The surface this antibody Fv covers, on a putative tail protein from a viral metagenome, is made of strands and loops, with acidic side chains beside a hydrophobic stretch of leucine, valine and isoleucine.

Target: MPQAGIEVPDIGARVYHSASQVIPHIATTTLAFNSERWDTDTIHDLVINNSRLTCKTAGKYLISASVEWAPNAVGYRQLVLFLNGGINIAMVNPNANAIATTRITISTVYNLAINDYVEVLAYQTSGGNLNINPAGNWTPEFMIQRIG

Starting design: VH: DVQLQESGPSLVKPSQTLSLTCSVTGDSVTKNYWSWIRKFPGNRLEYMGYVQKNGSTKYNPSLKSRISITRDTSKNQYYLDLNSVTTEDTATYYCANGLFDYWGQGTLVTVSA VL: DIVLTQSPATLSVTPGNSVSLSCRASQSVGSELHWYQQKSHESPRLLIKYASTLMSGIPSRFSGSGSGTDFTLSINSVETEDFGMYFCQQNEDFPLTFGGGTKLEIK

Structure prediction before any mutation:
């Protein structure tokens, strides 16, 4: 724990998407993020590869995403934290909420090297296209914070 | 309601610097990404580069060190400077935001002796 | 640089008929492919983002499909206001690049 008068560097970002994203039935989809709540280390770029949070300072990162699916009671919904376009580093796949919207948060802590990047994959089995619509301060949200 | 408008000279001589201004209303130049794009005769579009919220820039390698994009927060404007122009730089120049959902009207710049 | 090849270069159509415009990437761009319309004396207008997401205010007769290297913009029942240039654009890799365009003109 830092003591009074010693600043711990604030290294992190939180991004979101301001438009609907269609997730096809049983088709893994990489989520896009076209908006930034903050970014203290040029971790995100709106113009190129906006699906990525890219490590610029090596360390251990808390990595989290929060997604609300459009209402649908069929099947399950999956989120994956996906490293460097090839490695699953966290997965969650609850069944759909039978009455209301399905809301999912996924988190992990992972050691990232410079230029490692993480994305969020979405997958669902509702039988048809299903949207992730933007709302409030919780969906879709993707964030990373260096913790050591 | 974001609006962008390019301004600057319509004629520039070879070897000079092409300087354009984009005036922004409805948004802040420090709260978005801002791009320059140009369209050559024959309808070829080229992405030139952008400035991010924190002032950092990224430029098309084809323009090398000839390009500079800067901002003036007090005027809510951002700028294009393109050094050492040739007739091949004759184009319509557009400013646009980082999501490309707002564009200026474009300004034709002719490079001619 | 990723090269986007649009075909055909010119497409002549009678209003009321449907058309498809092709964009092919020299390497995979995933779904990072976007479509623009540009009419004479106007700036480009974003129609579709991420291959298939229709922008707000764009008529539903426009749609997009494809992923990876092969993409299609479709216009169902072309209207007279649809004539002009159409460009695809990728942002998978820097620099961002545009296709050479397809001119949609009255037959």

Every structure and outcome here is computed, and no binding was measured. Numbering is sequential along each chain. Binder residues are marked heavy or light, and all others belong to the target.

At the start, heavy Tyr33 in CDR-H1 hydrogen-bonds to Glu36 and the His44 backbone while resting against Glu36, Asp45, Leu46 and Val47. In CDR-H2, heavy Tyr50 hydrogen-bonds to Asp45 and heavy Lys53 forms a salt bridge with Glu36. Light Tyr50 in CDR-L2 lies against His17 and Ala32 and hydrogen-bonds to Asn50. In CDR-L3, light Asn91 and light Leu96 meet Val47.

Problem 1. What happens to affinity on mutating heavy threonine 57 to alanine, heavy phenylalanine 100 to leucine, light glutamate 32 to asparagine and light lysine 49 to asparagine?

Solution. Predicted affinity rises, and this candidate becomes the running best with all four mutations. Light Glu32 in CDR-L1 only grazed Asn50, and none of the new side chains touches the target steadily, so the contacts do not explain the gain.

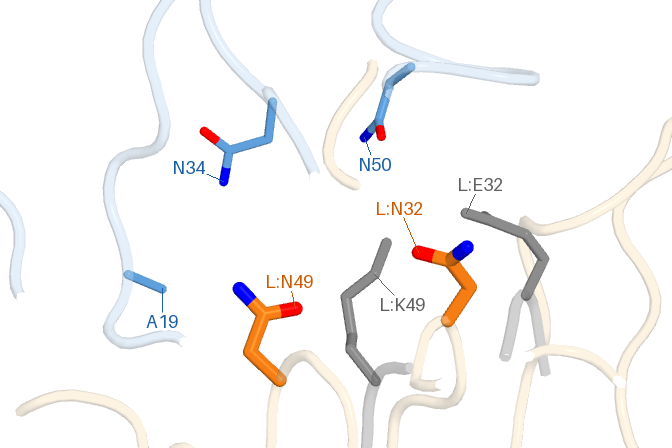
Light glutamate 32 to asparagine and light lysine 49 to asparagine, with old side chains gray, new ones orange, and target Ala19, Asn34 and Asn50 blue. The close-ups each come from a single predicted structure, whose polar contacts are dashed; some don't hold up in repeat predictions, and the text doesn't count them.

Problem 2. Is binding diminished by heavy tyrosine 50 to aspartate with heavy leucine 99 to phenylalanine?

Solution. Yes, predicted binding falls sharply, and the binder cannot be placed reliably. Aspartate would put a negative charge where heavy Tyr50 bonded to the acidic Asp45. In CDR-H3, phenylalanine may crowd Asn34 and Leu46, against which heavy Leu99 sat. Either could be responsible.

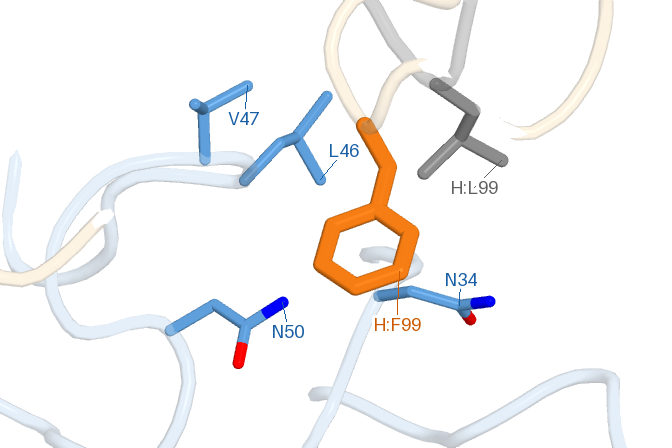
Heavy leucine 99 to phenylalanine, with target Asn34, Leu46, Val47 and Asn50.

Problem 3. Does the binder hold on differently with heavy asparagine 54 to threonine, heavy glycine 98 to leucine, light aspartate 93 to asparagine and light leucine 96 to isoleucine?

Solution. Yes, it is predicted to lose much of its hold, and no dependable complex emerges. Heavy Gly98 lay just against Leu46 and Val47, so leucine may not fit. The hydrogen bond from heavy Asn54 to Thr42 and the fit of light Leu96 against Val47 are also at risk.

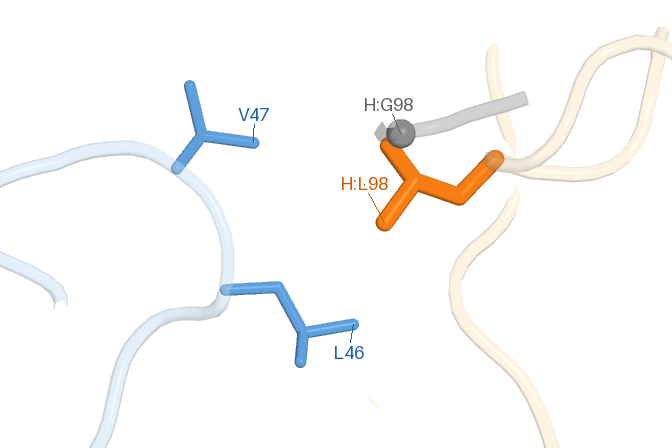
Heavy glycine 98 to leucine, with target Leu46 and Val47.

Problem 4. Weaker or stronger: the binder with heavy asparagine 54 to aspartate, heavy lysine 58 to glutamate, heavy glycine 98 to glutamine and light tyrosine 50 to isoleucine?

Solution. Far weaker in the prediction, with no trustworthy structure to inspect. Plausible causes include added negative charge facing an acidic patch, bulk replacing heavy Gly98, and removal of the light Tyr50 ring and hydroxyl, which met His17, Asn34 and Asn50.

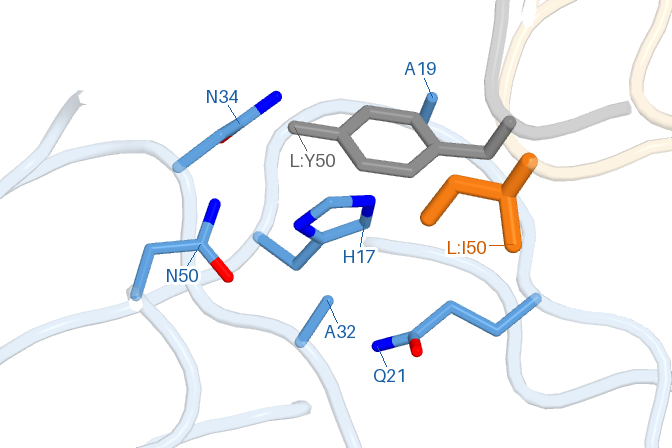
Light tyrosine 50 to isoleucine, with target His17, Ala32, Asn34 and Asn50.

Problem 5. What do heavy tyrosine 33 to aspartate and light threonine 53 to serine do to affinity?

Solution. They lower computed affinity. Heavy Asp33 still touches Val47 and bonds to the Leu46 backbone, but it gives up the bonds to Glu36 and His44 and sits near Asp45, which probably repels it. New hydrogen bonds, from light Ser53 to the Ser20 backbone and from heavy Gln52 to Asp45, apparently fail to compensate.

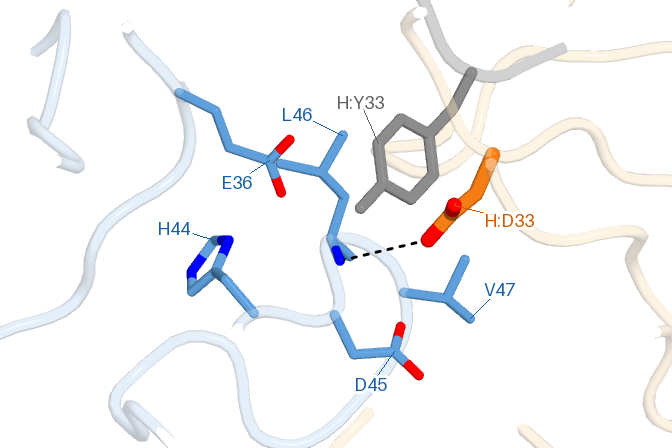
Heavy tyrosine 33 to aspartate, with target Glu36, His44, Asp45, Leu46 and Val47.

Problem 6. Say we introduce heavy tyrosine 33 to tryptophan, heavy leucine 99 to methionine, light tyrosine 50 to lysine and light asparagine 91 to leucine. Gain, loss or no real change?

Solution. A large predicted loss, leaving the binder's position uncertain. Both replaced tyrosines combined ring packing with hydrogen bonding. Tryptophan is larger and lacks the hydroxyl, while lysine has no ring, though neither can be singled out among four mutations.

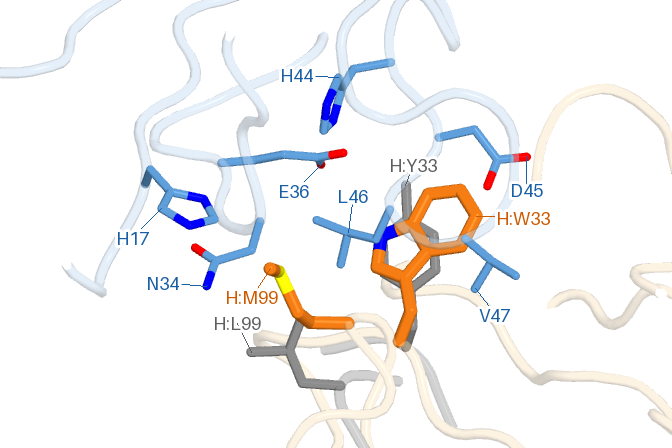
Heavy tyrosine 33 to tryptophan and heavy leucine 99 to methionine, with target Asn34, Glu36, Asp45 and Leu46.

Problem 7. How does affinity respond to light serine 52 to tyrosine and light asparagine 91 to histidine?

Solution. Predicted affinity is about the same, so neither mutation is kept. Light Tyr52 settles against Val22 and Pro24, and light Thr53 gains contact with Val22, but heavy Tyr33 stops leaning on Glu36. These changes may offset one another. Light His91 merely skims the loop from Val47 to Asn50, as the asparagine did.

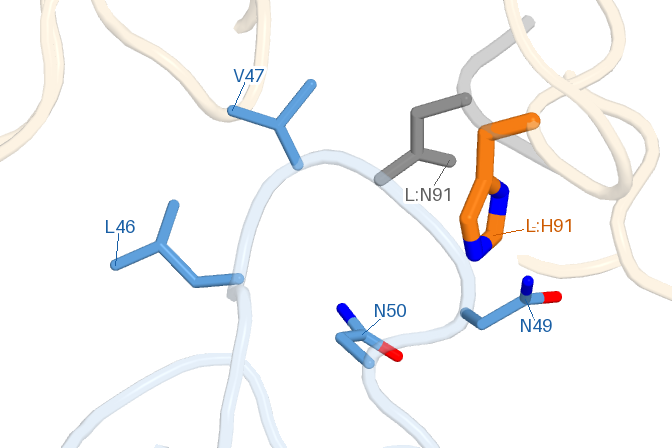
Light asparagine 91 to histidine, with target Leu46, Val47, Asn49 and Asn50.

Problem 8. Is binding diminished by heavy tyrosine 33 to methionine with light tyrosine 50 to phenylalanine?

Solution. Yes, modelled binding is greatly diminished, with no reliable bound arrangement. Both replacements can still pack, but they lack the hydroxyls for bonding to Glu36 and Asn50. This suggests that hydrophobic bulk is not enough at one or both positions.

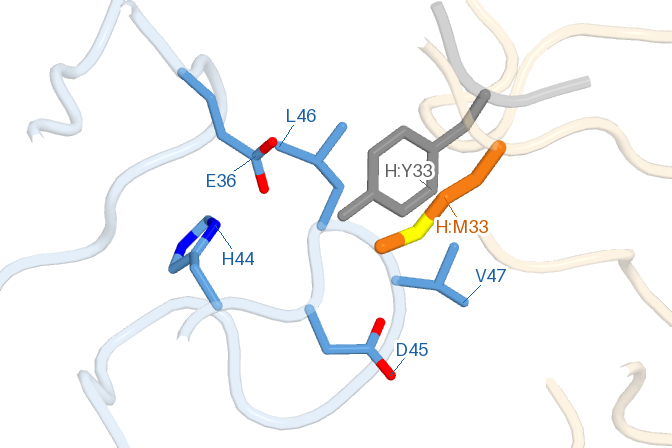
Heavy tyrosine 33 to methionine, with target Glu36, His44, Asp45, Leu46 and Val47.

Problem 9. If we swap in heavy glutamine 52 to lysine and light threonine 53 to serine, does the binder hold on differently?

Solution. Yes, it is predicted to hold on better, and both mutations join the running best. Heavy Gln52 only brushed Thr42, His44 and Asp45, whereas lysine forms a salt bridge with Asp45. Light Ser53 trades glancing contact with Ala19 and Ser20 for a hydrogen bond to the Val22 backbone. The charge pairing, the new bond or both may contribute.

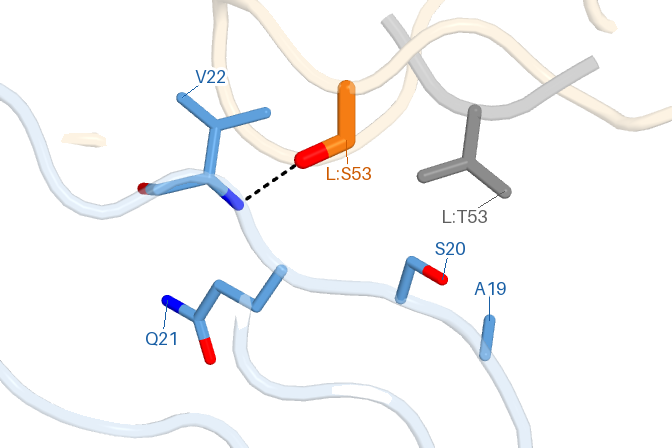
Light threonine 53 to serine, with target Ala19, Ser20, Gln21 and Val22.

Problem 10. Weaker or stronger: the binder with heavy lysine 31 to arginine and light glycine 30 to aspartate?

Solution. Neither, as predicted, and the running best stands. These CDR-H1 and CDR-L1 positions have no lasting contact with the target before or after, which probably explains their tolerance. Light Ser53 gains a bond to the Ser20 backbone without evident benefit.

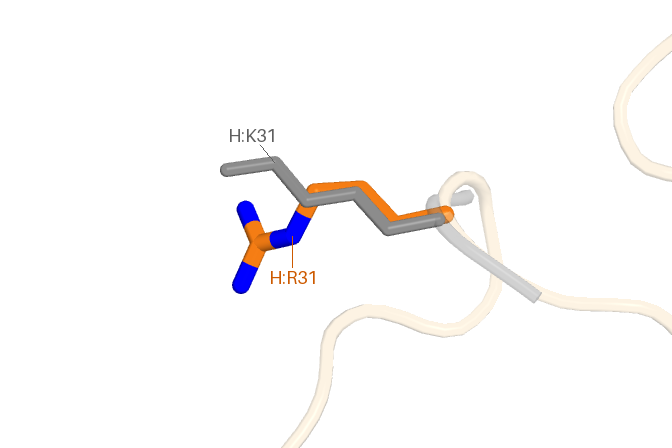
Heavy lysine 31 to arginine, with no target residue near enough to draw.

Problem 11. What do heavy tyrosine 33 to proline and heavy glycine 98 to leucine do to affinity?

Solution. They lower predicted affinity steeply, and the complex becomes uncertain. Proline cannot reproduce the tyrosine's bond to Glu36 or its broad packing, and it restricts the backbone. Leucine again may crowd Leu46 and Val47.

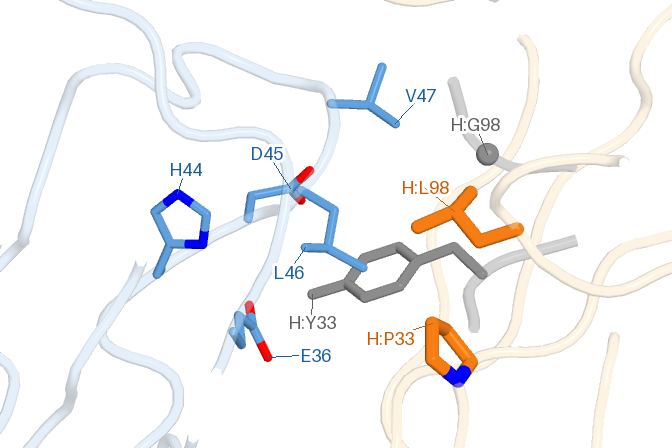
Heavy tyrosine 33 to proline and heavy glycine 98 to leucine, with target Glu36, Asp45, Leu46 and Val47.

Problem 12. Say we introduce heavy tyrosine 33 to aspartate, light glutamate 92 to lysine, light phenylalanine 94 to glycine and light leucine 96 to valine. Gain, loss or no real change?

Solution. A computed loss. Heavy Asp33 again brings like charge near Asp45, and the smaller light Gly94 and light Val96 scarcely reach Ile48 and Val47, which their predecessors covered. Salt bridges appear from light Lys92 to Glu119 and from heavy Lys58 to Asp45, but seem not to outweigh the repulsion and lost packing.

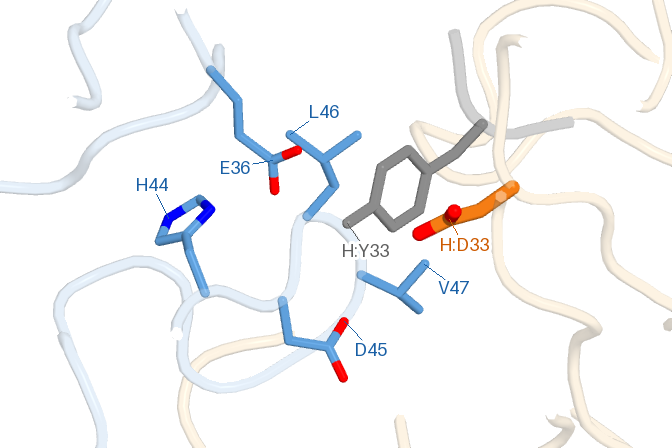
Heavy tyrosine 33 to aspartate, with target Glu36, His44, Asp45, Leu46 and Val47.

Problem 13. What happens to affinity with heavy asparagine 32 to histidine, light tyrosine 50 to asparagine, light serine 53 to histidine and light glutamate 92 to leucine?

Solution. Predicted affinity drops a long way. Light Asn50 only grazes Ala32, losing the tyrosine's contact with His17 and its bond to target Asn50. Light His53 loses the bond to Val22. The other two positions had little contact to lose, so CDR-L2 is the likeliest source of the drop.

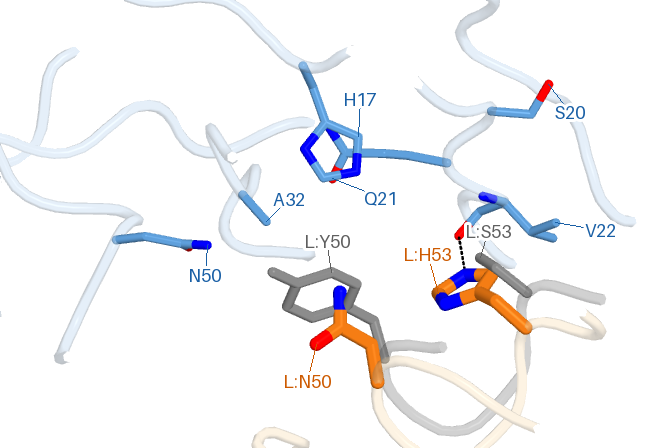
Light tyrosine 50 to asparagine and light serine 53 to histidine, with target His17, Val22, Ala32 and Asn50.

Problem 14. Is binding diminished by heavy tyrosine 33 to isoleucine with light leucine 96 to valine?

Solution. Yes, severely in the prediction, which finds no convincing placement. Isoleucine has no hydroxyl to offer Glu36, and the shorter valine probably covers less of Val47. The two effects cannot be separated.

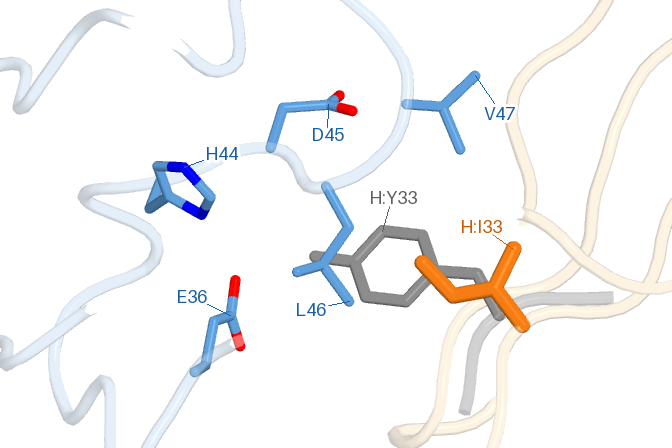
Heavy tyrosine 33 to isoleucine, with target Glu36, His44, Asp45, Leu46 and Val47.

Problem 15. Does the binder hold on differently with heavy tyrosine 50 to tryptophan and light serine 53 to alanine?

Solution. Yes, its modelled hold is far weaker. Heavy Trp50 lies against Val47 and Ile48 but makes no bond to Asp45. The heavy Lys52 salt bridge and the bond from heavy Tyr33 to Glu36 also vanish, suggesting that the larger ring displaces its neighbours. Light Ala53, lacking a hydroxyl, loses the Val22 bond.

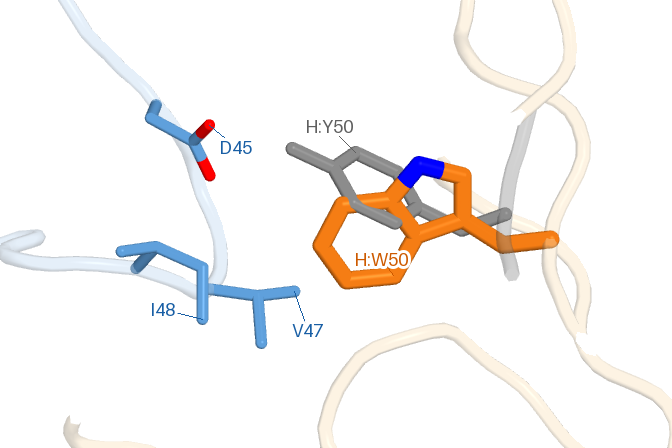
Heavy tyrosine 50 to tryptophan, with target Asp45, Val47 and Ile48.

Problem 16. Weaker or stronger: the binder with heavy leucine 99 to valine and light glutamate 92 to lysine?

Solution. Stronger in the prediction, and both mutations enter the running best. The contacts do not account for this. Heavy Val99 keeps Asn34 but no longer packs against Leu46, light Lys92 sits near the like-charged Arg52, and light Asn91 loses its bond to the Val47 backbone.

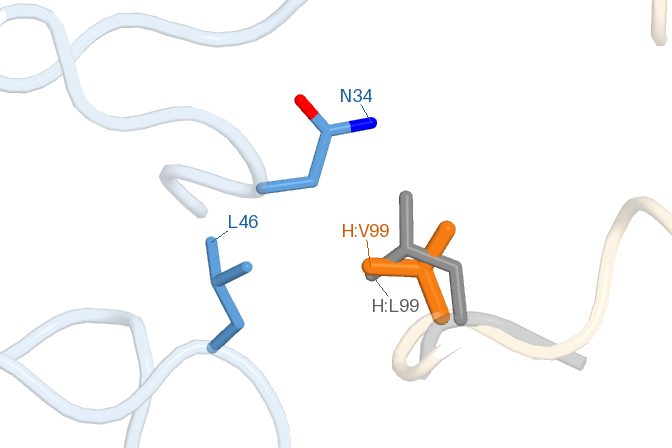
Heavy leucine 99 to valine, with target Asn34 and Leu46.

The best design overall combines the mutations of candidates 1, 9 and 16. It is predicted to bind far better than the start, through a confidently modelled interface.

Final design: VH: DVQLQESGPSLVKPSQTLSLTCSVTGDSVTKNYWSWIRKFPGNRLEYMGYVKKNGSAKYNPSLKSRISITRDTSKNQYYLDLNSVTTEDTATYYCANGVLDYWGQGTLVTVSA VL: DIVLTQSPATLSVTPGNSVSLSCRASQSVGSNLHWYQQKSHESPRLLINYASSLMSGIPSRFSGSGSGTDFTLSINSVETEDFGMYFCQQNKDFPLTFGGGTKLEIK

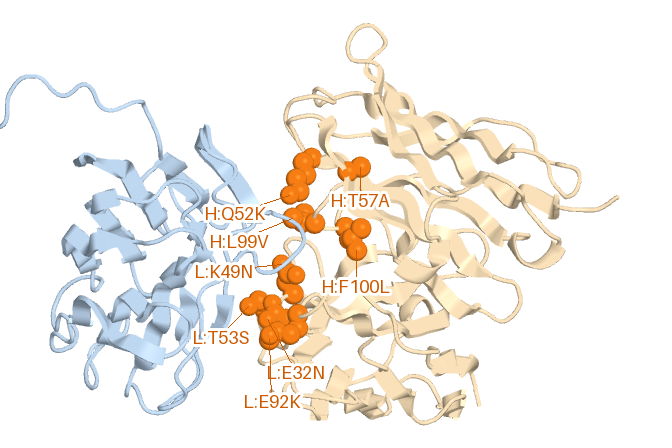
The final complex, with the target pale blue, the binder pale orange and side chains that differ from the start as orange spheres.

Against this target, the predictions favor tyrosine at heavy 33, heavy 50 and light 50, where a ring can pack while a hydroxyl bonds to Glu36, Asp45 and Asn50 respectively. Every candidate replacing one of them fares worse, even with another aromatic residue, although each carries other mutations too.

Around these, the predictions favor lysines at heavy 52 and heavy 53 to pair with Asp45 and Glu36, and a small hydroxyl side chain at light 53 for the Val22 backbone. Sizeable hydrophobic residues at light 94 and light 96 cover Ile48 and Val47, while valine suffices at heavy 99 against Asn34. The apparent things to avoid are acidic side chains facing Asp45, bulk in place of heavy Gly98, and trimming the side chains that cover the hydrophobic loop.